Mutating a nanobody against the B5 domain of a phenylalanine-tRNA ligase

The target is the B5 domain of the chloroplastic phenylalanine-tRNA ligase beta subunit from Phaeodactylum tricornutum.

Target sequence: KVLKPIVLNYKTIVEILGPIKKRTNEHLIYISPETVTDYLKRLNFKFLFDSSTLNWEVTIPSIRSDDITREIDLIEEVGRLHGFNNFLT

Starting nanobody, numbered sequentially along the chain: QVQLVETGGGLVQPGGSLRLSCTASGFTLGYYNMHWVRQAPGKGLEWLSGIERVYGDLFYADSVKGRFTISRDNAKNTLYLQMNSLQPDDTAVYFCAKESDLPGLEGFDYWGQGTQVTVSS

Predicted structure:
């Protein structure tokens, strides 16, 4: 069985989830690529990360292949693990 | 191990310039908002400048705006502070600091040991 990888792009994560919190009114804080990587590990997803493009090529285990099929599904998992209440709208 | 090391401090005459460097190890500096903070003798910490990692926006305290320039070199994992038109009240220990992106952690989670800048004739 060949499972197609999903490409997860860091800028897309930031654009969809938005900033985490505001320390001051002068700047915003966003989830880091290292935190995204930690969450993929916690989900037991295999991936290859390209630091020059900030892309993860994520292989979805067959047990999750019915509910994780697109990049947005991975972004929702990242948001859930970080806690949706920790993002600004 | 996460480590930040500041260098480039020293003695300089009023009106002079210095370039501070902050080299990171144990993490990728370009993945985080990074900041410069100083502590003058007998005073509290003063935030000076920050760089926002995603969009590259640069921020400065009013006290240093126009005189100091923050920059980074991701290939060298290094943050810089170019300081021009230095005055005696710029005398302080200068620190670089990493901003946390984790829930429940606020402010800066890692600091360097600092580098002394002394502005005196």
């Amino acid at each position: 069985k060949v499972l197609k990888p999903i490409v997860l792009n860091y800028k897309t994560i930031v654009e969809i989830l938005g900033p985490i919190k505001k320390r001051t009114n002068e700047h915003l804080i966003y989830i880091s690529p290292e935190t995204v990587t930690d969450y993929l590990k916690r989900l037991n997803f295999k991936f290859l990360f390209d630091s020059s493009t900030l892309n993860w090529e994520v292989t979805i285990p067959s047990i999750r292949s019915d509910d994780i099929t697109r990049e947005i599904d991975l972004i929702e998992e990242v948001g859930r693990l970080h806690g949706f209440n920790n993002f600004l709208t | 191990q996460v480590q930040l090391v500041e260098t480039g401090g020293g003695l300089v005459q009023p009106g002079g310039s210095l370039r501070l460097s902050c080299t990171a190890s144990g993490f990728t500096l370009g993945y985080y908002n990074m900041h410069w903070v100083r502590q003058a003798p007998g005073k509290g910490l003063e935030w000076l400048s920050g760089i926002e990692r995603v969009y590259g926006d640069l921020f400065y305290a009013d006290s240093v705006k126009g005189r100091f320039t923050i920059s980074r070199d991701n290939a060298k994992n290094t943050l810089y502070l170019q300081m021009n038109s230095l005055q005696p009240d710029d005398t302080a220990v200068y620190f670089c600091a990493k901003e946390s992106d984790l829930p429940g952690l606020e402010g800066f989670d890692y600091w360097g040991q600092g580098t002394q800048v002394t502005v005196s004739s």

Every structure and every effect on binding described here is computed rather than measured.

Q: Hypothetically, would Glu106 to Asp make this binder worse or better at binding the target?

A: Neither, by prediction. In CDR3, Glu106 rests against target Arg23, while the shorter Asp keeps the charge but only grazes target Lys21. That packing seems dispensable, and the starting design remains the baseline.

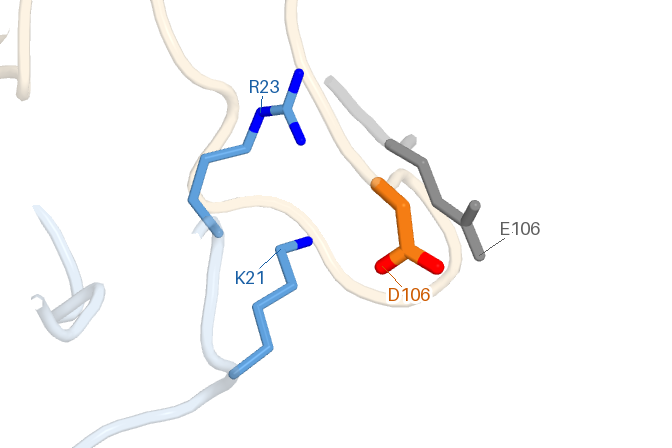
Glu106 to Asp near target Lys21 and Arg23, with the old side chain gray, the new one orange and target residues blue. Here and below, any dashes link polar atoms that lie close in one sampled model; the discussion ignores those that don't recur across predictions.

Q: In which direction do Tyr31 to Val, Phe59 to His and Ser100 to Phe push binding?

A: Sharply downward, in the prediction. Tyr31 in CDR1 covers target Pro33, Glu34 and Leu54, Phe59 in CDR2 meets target His27, and Ser100 in CDR3 brushes target Ile29. Val may be too small to replace the ring, but the design cannot be placed reliably, and no mutation can be singled out.

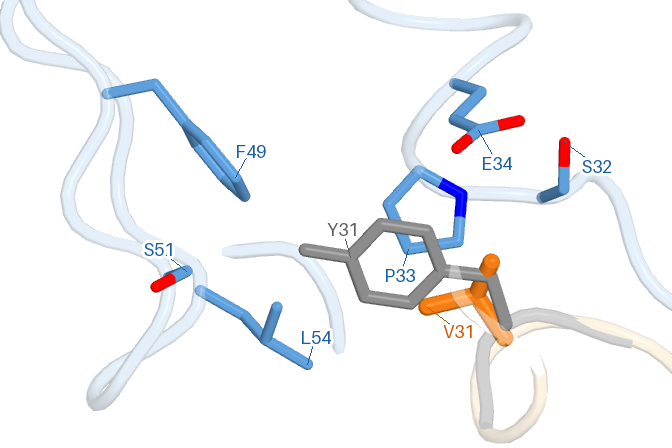
Tyr31 to Val, laid onto the earlier design's pose, near target Pro33, Glu34 and Leu54.

Q: Is the design with Thr28 to Ser, Glu52 to Gln and Phe59 to Tyr an upgrade over the baseline?

A: No, it's a predicted downgrade. The backbone of Thr28 in CDR1 hydrogen-bonds to target Glu34, while Glu52 and Phe59 in CDR2 lie against target Tyr30 and His27, respectively. All three mutations are conservative, and with no dependable new pose, the loss goes unexplained.

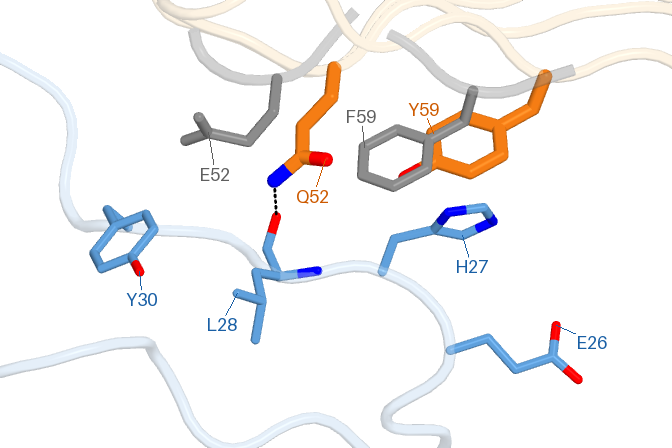
Phe59 to Tyr and Glu52 to Gln near target His27 and Tyr30.

Q: Does the Glu52 to Leu design hold on to the target more tightly?

A: Seemingly not; its predicted grip loosens. Where Leu would sit is uncertain, but a purely hydrophobic side chain apparently cannot replace Glu beside target Tyr30.

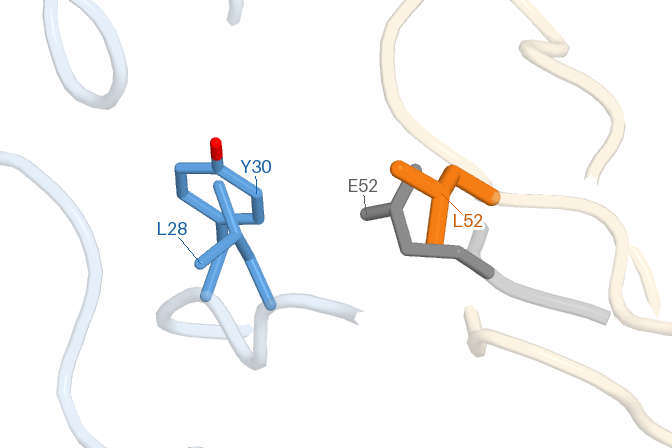
Glu52 to Leu near target Leu28 and Tyr30.

Q: So if I introduce Tyr32 to Asn, does binding go down?

A: Yes, it is expected to drop. Tyr32 in CDR1 lies against target Ser32 and Glu34 and hydrogen-bonds to the latter. The new contacts are unclear, but Asn can also donate a hydrogen bond, so it may be Tyr's reach and surface that are missed.

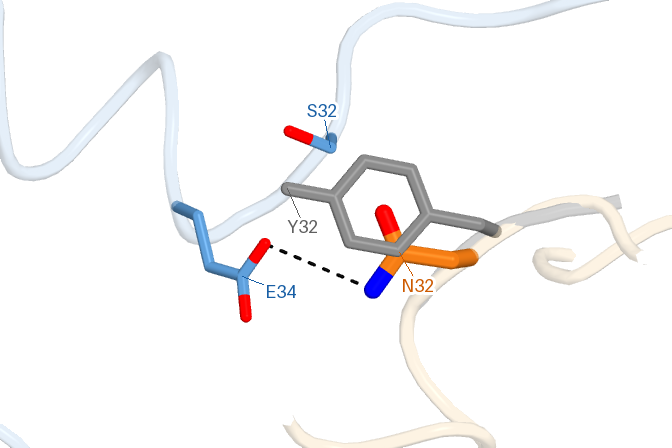
Tyr32 to Asn near target Ser32 and Glu34.

Q: Would Tyr32 to His make the binder worse or better?

A: Much worse, as modelled, with no trustworthy pose. His offers a ring, but a smaller one that perhaps cannot both cover target Ser32 and reach target Glu34.

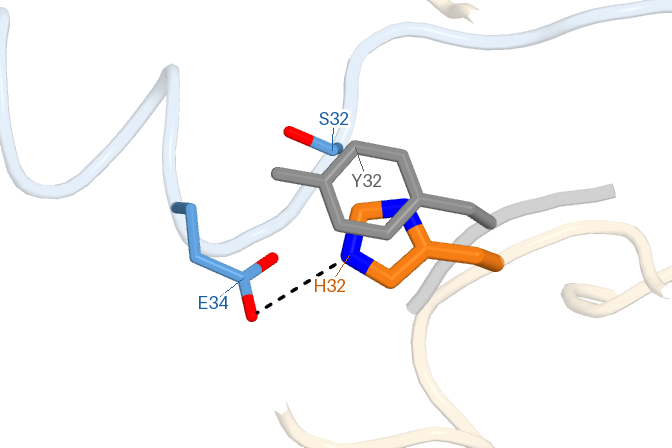
Tyr32 to His near target Ser32 and Glu34.

Q: Which way do Glu99 to Met, Ser100 to Leu and Glu106 to Gln push binding?

A: Far downward, by computation. Glu99 hydrogen-bonds to target His27 and leans on target Ile29, which Ser100 also grazes. The design removes two CDR3 negative charges near target Arg23, a plausible cost, though its own arrangement is unresolved.

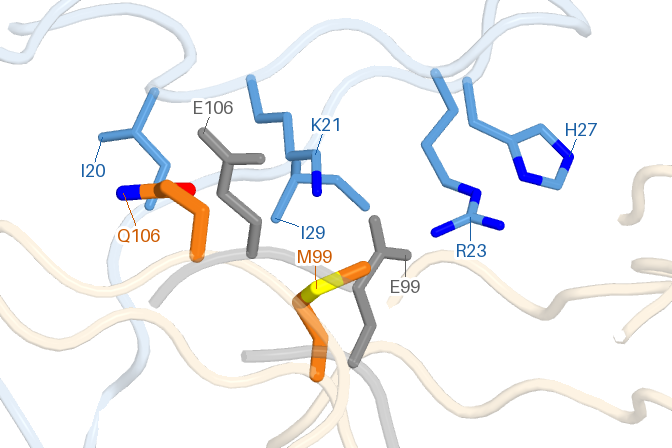
Glu99 to Met and Glu106 to Gln near target Arg23, His27 and Ile29.

Q: Are His35 to Tyr, Phe59 to Met and Glu106 to Arg together an upgrade?

A: No, they're a modelled downgrade. His35 in CDR1 and Phe59 both lie by target His27, and Glu106 meets target Arg23. The new Arg could repel that positive residue, but without a reliable structure the other two mutations remain suspects as well.

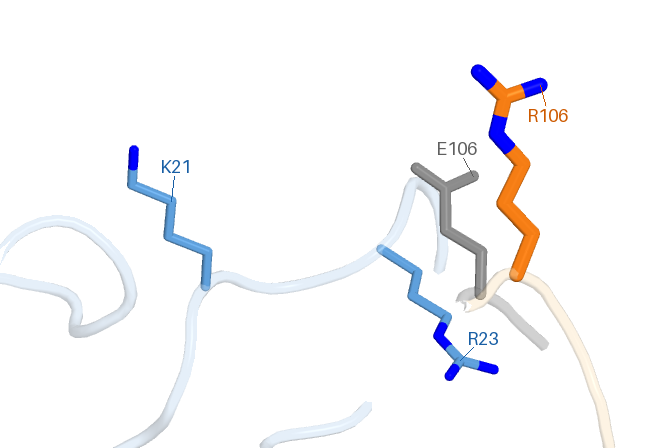
Glu106 to Arg near target Lys21 and Arg23.

Q: Does a design with Tyr32 to Phe, Tyr55 to Phe and Gly56 to Asp hold on more tightly?

A: Seemingly not; its computed grip weakens, and its placement is uncertain. Phe32 lacks the hydroxyl for bonding to target Glu34. In CDR2, Tyr55 also loses its hydroxyl beside target Tyr30, and Asp adds charge where Gly56 had no lasting contact. Any of these might contribute.

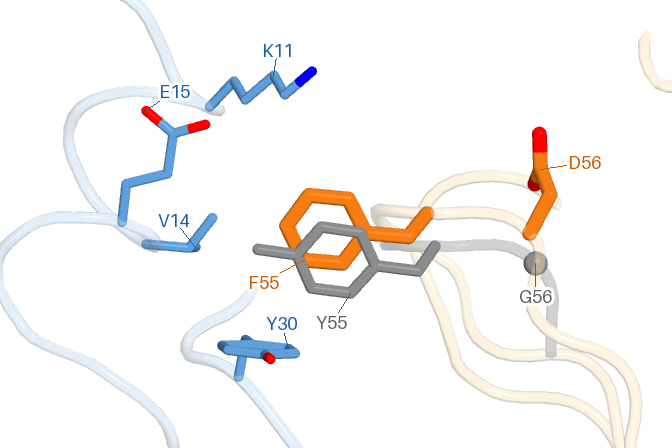
Tyr55 to Phe and Gly56 to Asp near target Lys11, Val14, Glu15 and Tyr30.

Q: So if I introduce Pro103 to Asn, does binding go down?

A: Yes, predicted binding drops steeply. Pro103 in CDR3 sits against target His82 and Asn86, while the Asn design finds no convincing pose. Proline probably supplies both a compact packing surface and a restraint on the loop's shape.

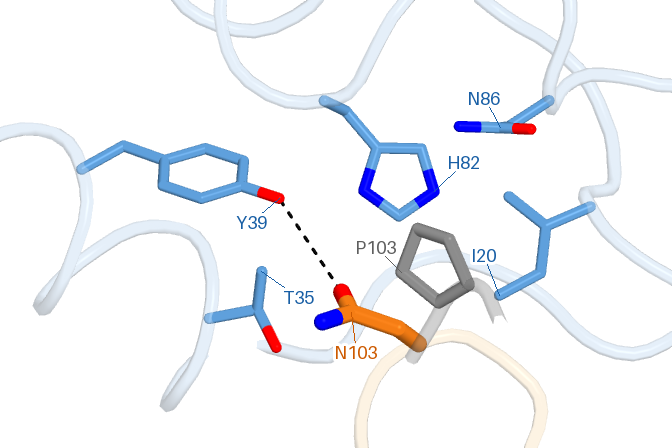
Pro103 to Asn near target Tyr39, His82 and Asn86.

Q: Hypothetically, would Arg53 to Lys, Tyr55 to Ile and Ser100 to Gly make binding worse or better?

A: Far worse, the prediction says. Arg53 in CDR2 hydrogen-bonds to target Tyr10 and lies along it and target Pro33, while Tyr55 meets target Tyr30. Altered CDR2 packing or a floppier CDR3 could be responsible, but no new contacts can be trusted.

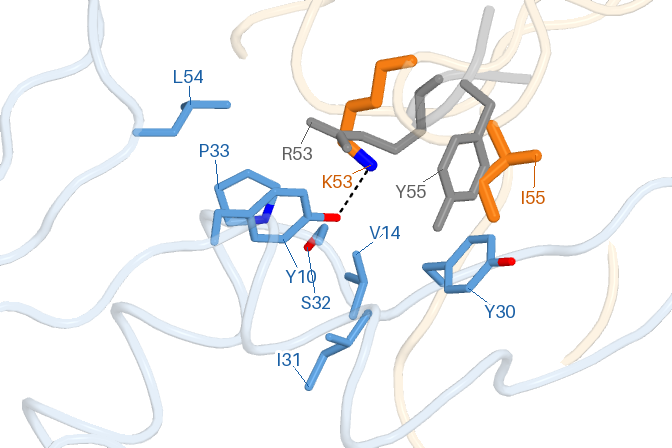
Arg53 to Lys and Tyr55 to Ile near target Tyr10, Tyr30 and Pro33.

Q: In which direction does Asn33 to Ser push binding?

A: Upward, by prediction. Asn33 in CDR1 hydrogen-bonds to the backbone of target Leu28, whereas Ser only brushes target Ile29. Elsewhere, Glu106 stops packing against target Arg23, but target Lys21 gains a salt bridge with Glu99 and a hydrogen bond with the backbone of Ser100. The smaller residue may let CDR3 settle differently. This design becomes the baseline.

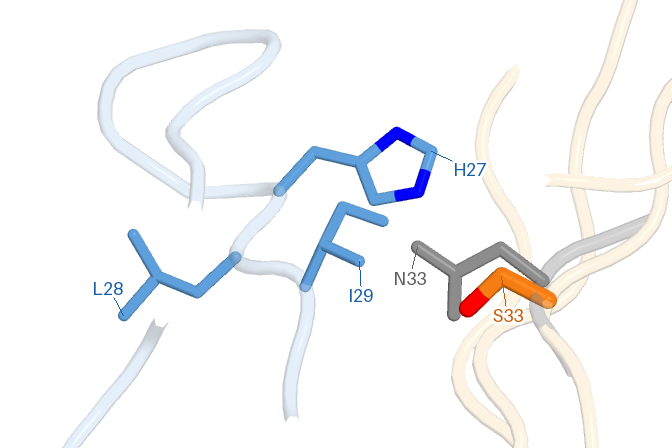
Asn33 to Ser near target His27, Leu28 and Ile29.

Q: Is the combination of Ser33 to Ile, Glu52 to Phe and Phe59 to Ser an upgrade over this baseline?

A: No, it's a large predicted downgrade, with no clear pose. Ile and Phe add hydrophobic bulk near target Ile29 and Tyr30, while Ser removes the ring lying against target Glu26 and His27. Crowding and lost packing are both plausible.

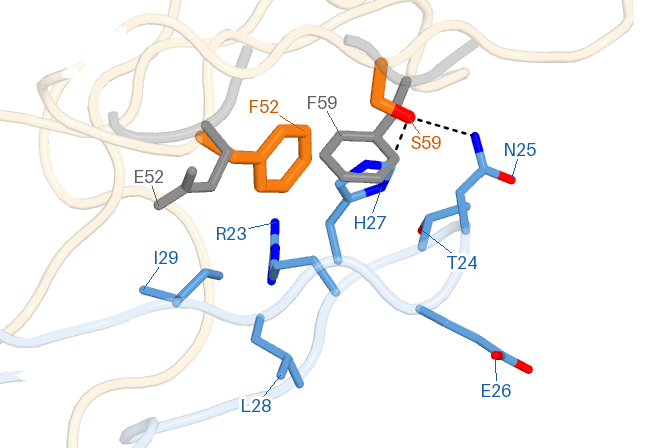
Phe59 to Ser and Glu52 to Phe near target Glu26, His27, Leu28 and Ile29.

Q: Does a design with Arg53 to Asn, Leu105 to Asn and Glu106 to Asp hold on more tightly?

A: Seemingly yes, and by a wide computed margin. Asn53 trades Arg's contacts with target Tyr10 and Pro33 for a hydrogen bond to the backbone of target Tyr30. In CDR3, position 105 loses its backbone bond to target Lys21, while 106 keeps one to target Arg23. Tyr55 gains packing against target Val14, and the backbone of Asp101 bonds to target His82. A shorter residue at 53 may allow a closer fit, but the credit cannot be divided. All three mutations join Ser33 in the baseline.

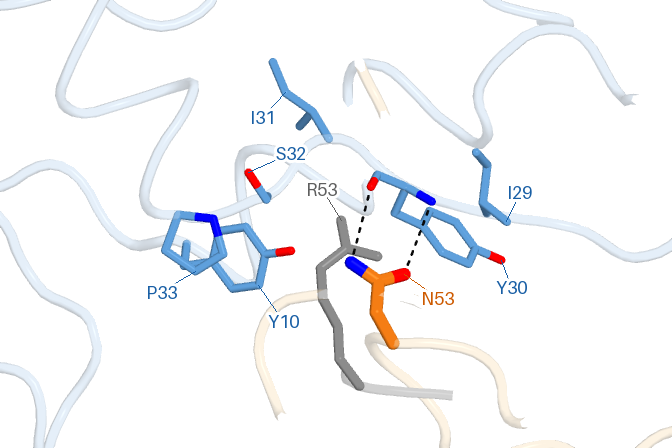
Arg53 to Asn near target Tyr10, Tyr30 and Pro33.

Q: So if I introduce Glu52 to Gln, Glu99 to Asp and Leu102 to Ser, does binding go down?

A: Yes, modelled binding falls heavily. Gln52 still meets target Tyr30, and Ser102 in CDR3 loses only faint contacts. Asp99, however, exchanges Glu's salt bridge to target Arg23 and contacts with target His27 and Ile29 for a salt bridge to target Lys22. Despite new contacts elsewhere, Asp101 also loses packing against target Ile31 and Ser32, suggesting that CDR3 shifts unfavorably.

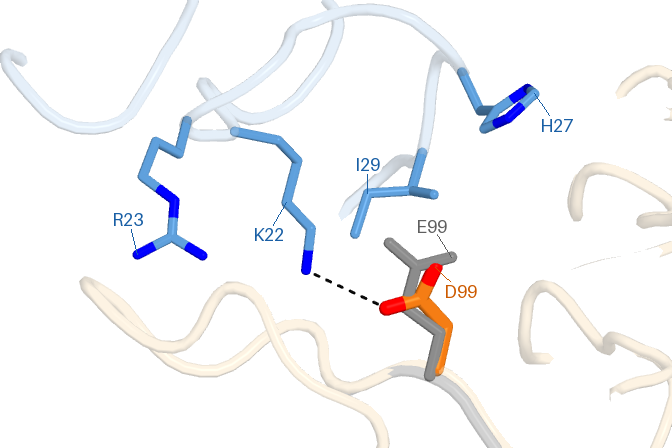
Glu99 to Asp near target Lys22, Arg23, His27 and Ile29.

Q: Would Tyr32 to Asn, Phe59 to Thr and Asp106 to Gln make the binder worse or better?

A: Worse, as computed. Thr59 adds a hydrogen bond to target His27, and Gln106 adds packing against target Lys21. Asn32 still bonds to target Glu34 but loses Tyr's packing, and Asp101 loses packing against target Ile31 and Ser32 and its bond to target His82. The losses seem to outweigh the gains.

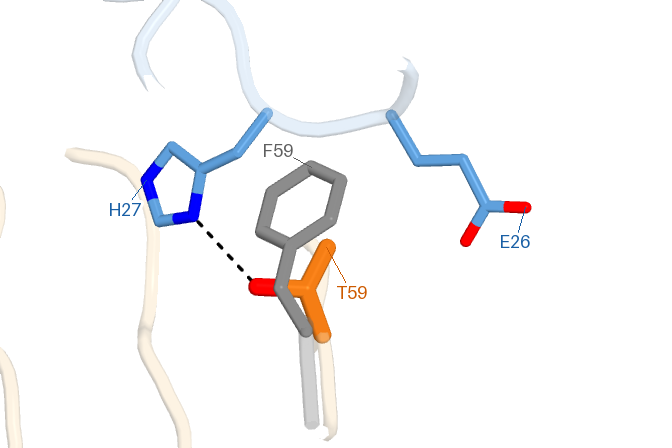
Phe59 to Thr near target Glu26 and His27.

Q: Which way do Tyr55 to Val, Asp106 to Tyr and Phe108 to Trp push binding?

A: Steeply downward, by prediction. Val55 loses Tyr's contacts with target Lys11, Val14 and Tyr30. In CDR3, Tyr106 meets target Ile20 instead of bonding to target Arg23, and Trp108 loses Phe's packing against that same Arg. Two patches probably weaken at once.

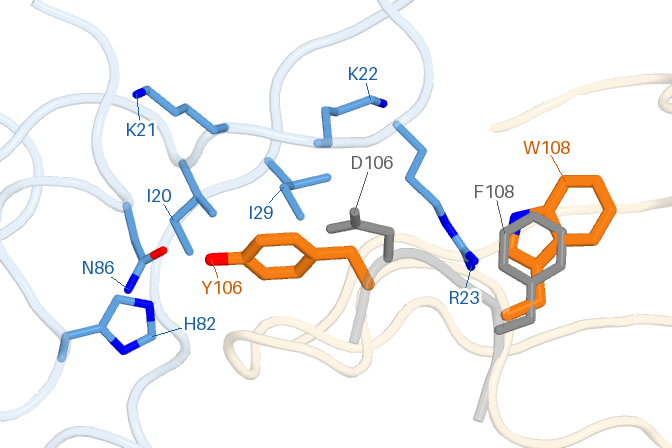
Asp106 to Tyr and Phe108 to Trp near target Ile20 and Arg23.

Q: Are Tyr31 to Leu, Asn53 to Phe and Pro103 to Thr an upgrade over the baseline?

A: No, they're a severe predicted downgrade. Leu31 only skims target Pro33 and Leu54. Phe53 packs against those two and target Tyr10 but gives up the bond to the target Tyr30 backbone. Thr103 keeps target Asn86 but loses target His82, as does Asp101. The added hydrophobic contact apparently cannot compensate.

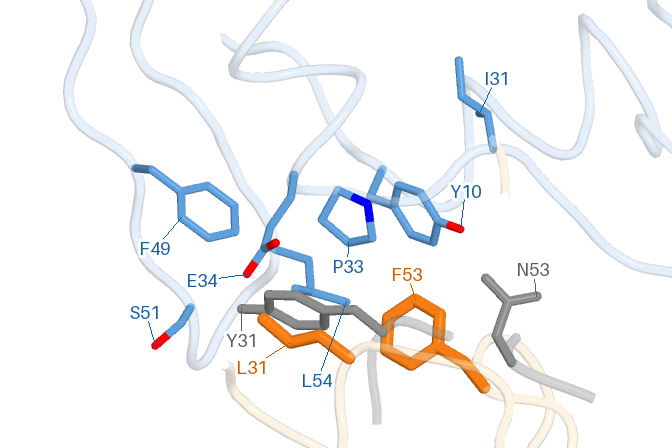
Tyr31 to Leu and Asn53 to Phe near target Tyr10, Pro33 and Leu54.

Q: Does the Asn53 to Gln design hold on more tightly?

A: Seemingly not; its predicted grip stays similar. Gln keeps the bond to the target Tyr30 backbone, packs against that residue and bonds to target Tyr10. Meanwhile Tyr31, Tyr55 and Asp101 lose contacts with target Glu34, Val14 and His82, respectively. The changes appear to cancel, and the baseline keeps Asn53.

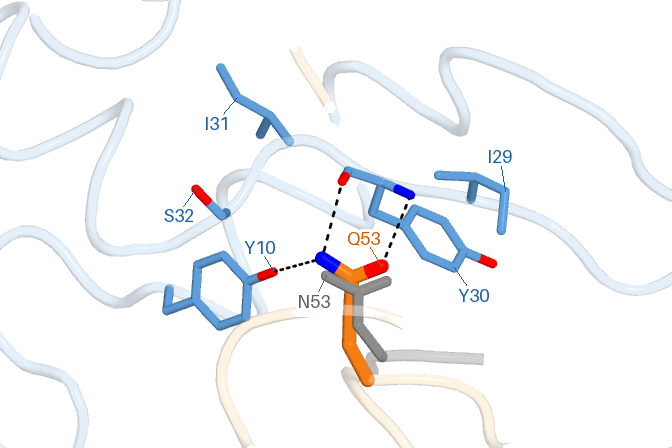
Asn53 to Gln near target Tyr10 and Tyr30.

The best design overall carries Asn33 to Ser, Arg53 to Asn, Leu105 to Asn and Glu106 to Asp. It is predicted to bind far better than the starting nanobody, with a confidently modelled interface.

Final sequence: QVQLVETGGGLVQPGGSLRLSCTASGFTLGYYSMHWVRQAPGKGLEWLSGIENVYGDLFYADSVKGRFTISRDNAKNTLYLQMNSLQPDDTAVYFCAKESDLPGNDGFDYWGQGTQVTVSS

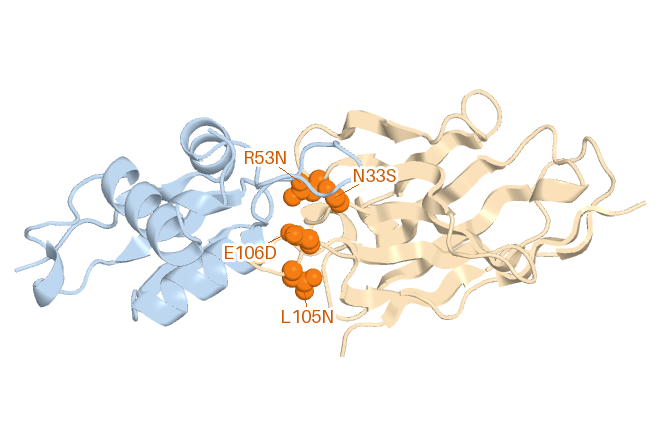
The final complex, with the target pale blue, the binder pale orange and side chains that differ from the start as orange spheres.

In CDR1, the predictions favor Tyr31 and Tyr32 over the target stretch from Ser32 to Glu34, followed by a small Ser at binder position 33. In CDR2, they favor Glu52, Val54 and Tyr55 around target Tyr30, an amide (Asn or Gln) at 53 to bond to its backbone, and Phe59 against target His27. In CDR3, they favor Glu99, the backbone of an acidic residue at 106, and Phe108 around target Arg23, with Asp101 bonding to target Ser32 and Thr35 and Pro103 against target His82 and Asn86.

Single mutations support the binder's Tyr32, Ser33, Glu52 and Pro103 most directly. The other preferences rest mainly on combined mutations or, for Val54 and Asp101, on contacts alone. The predictions argue against shrinking the interface tyrosines, making position 52 hydrophobic, shortening or neutralizing Glu99, and replacing Pro103.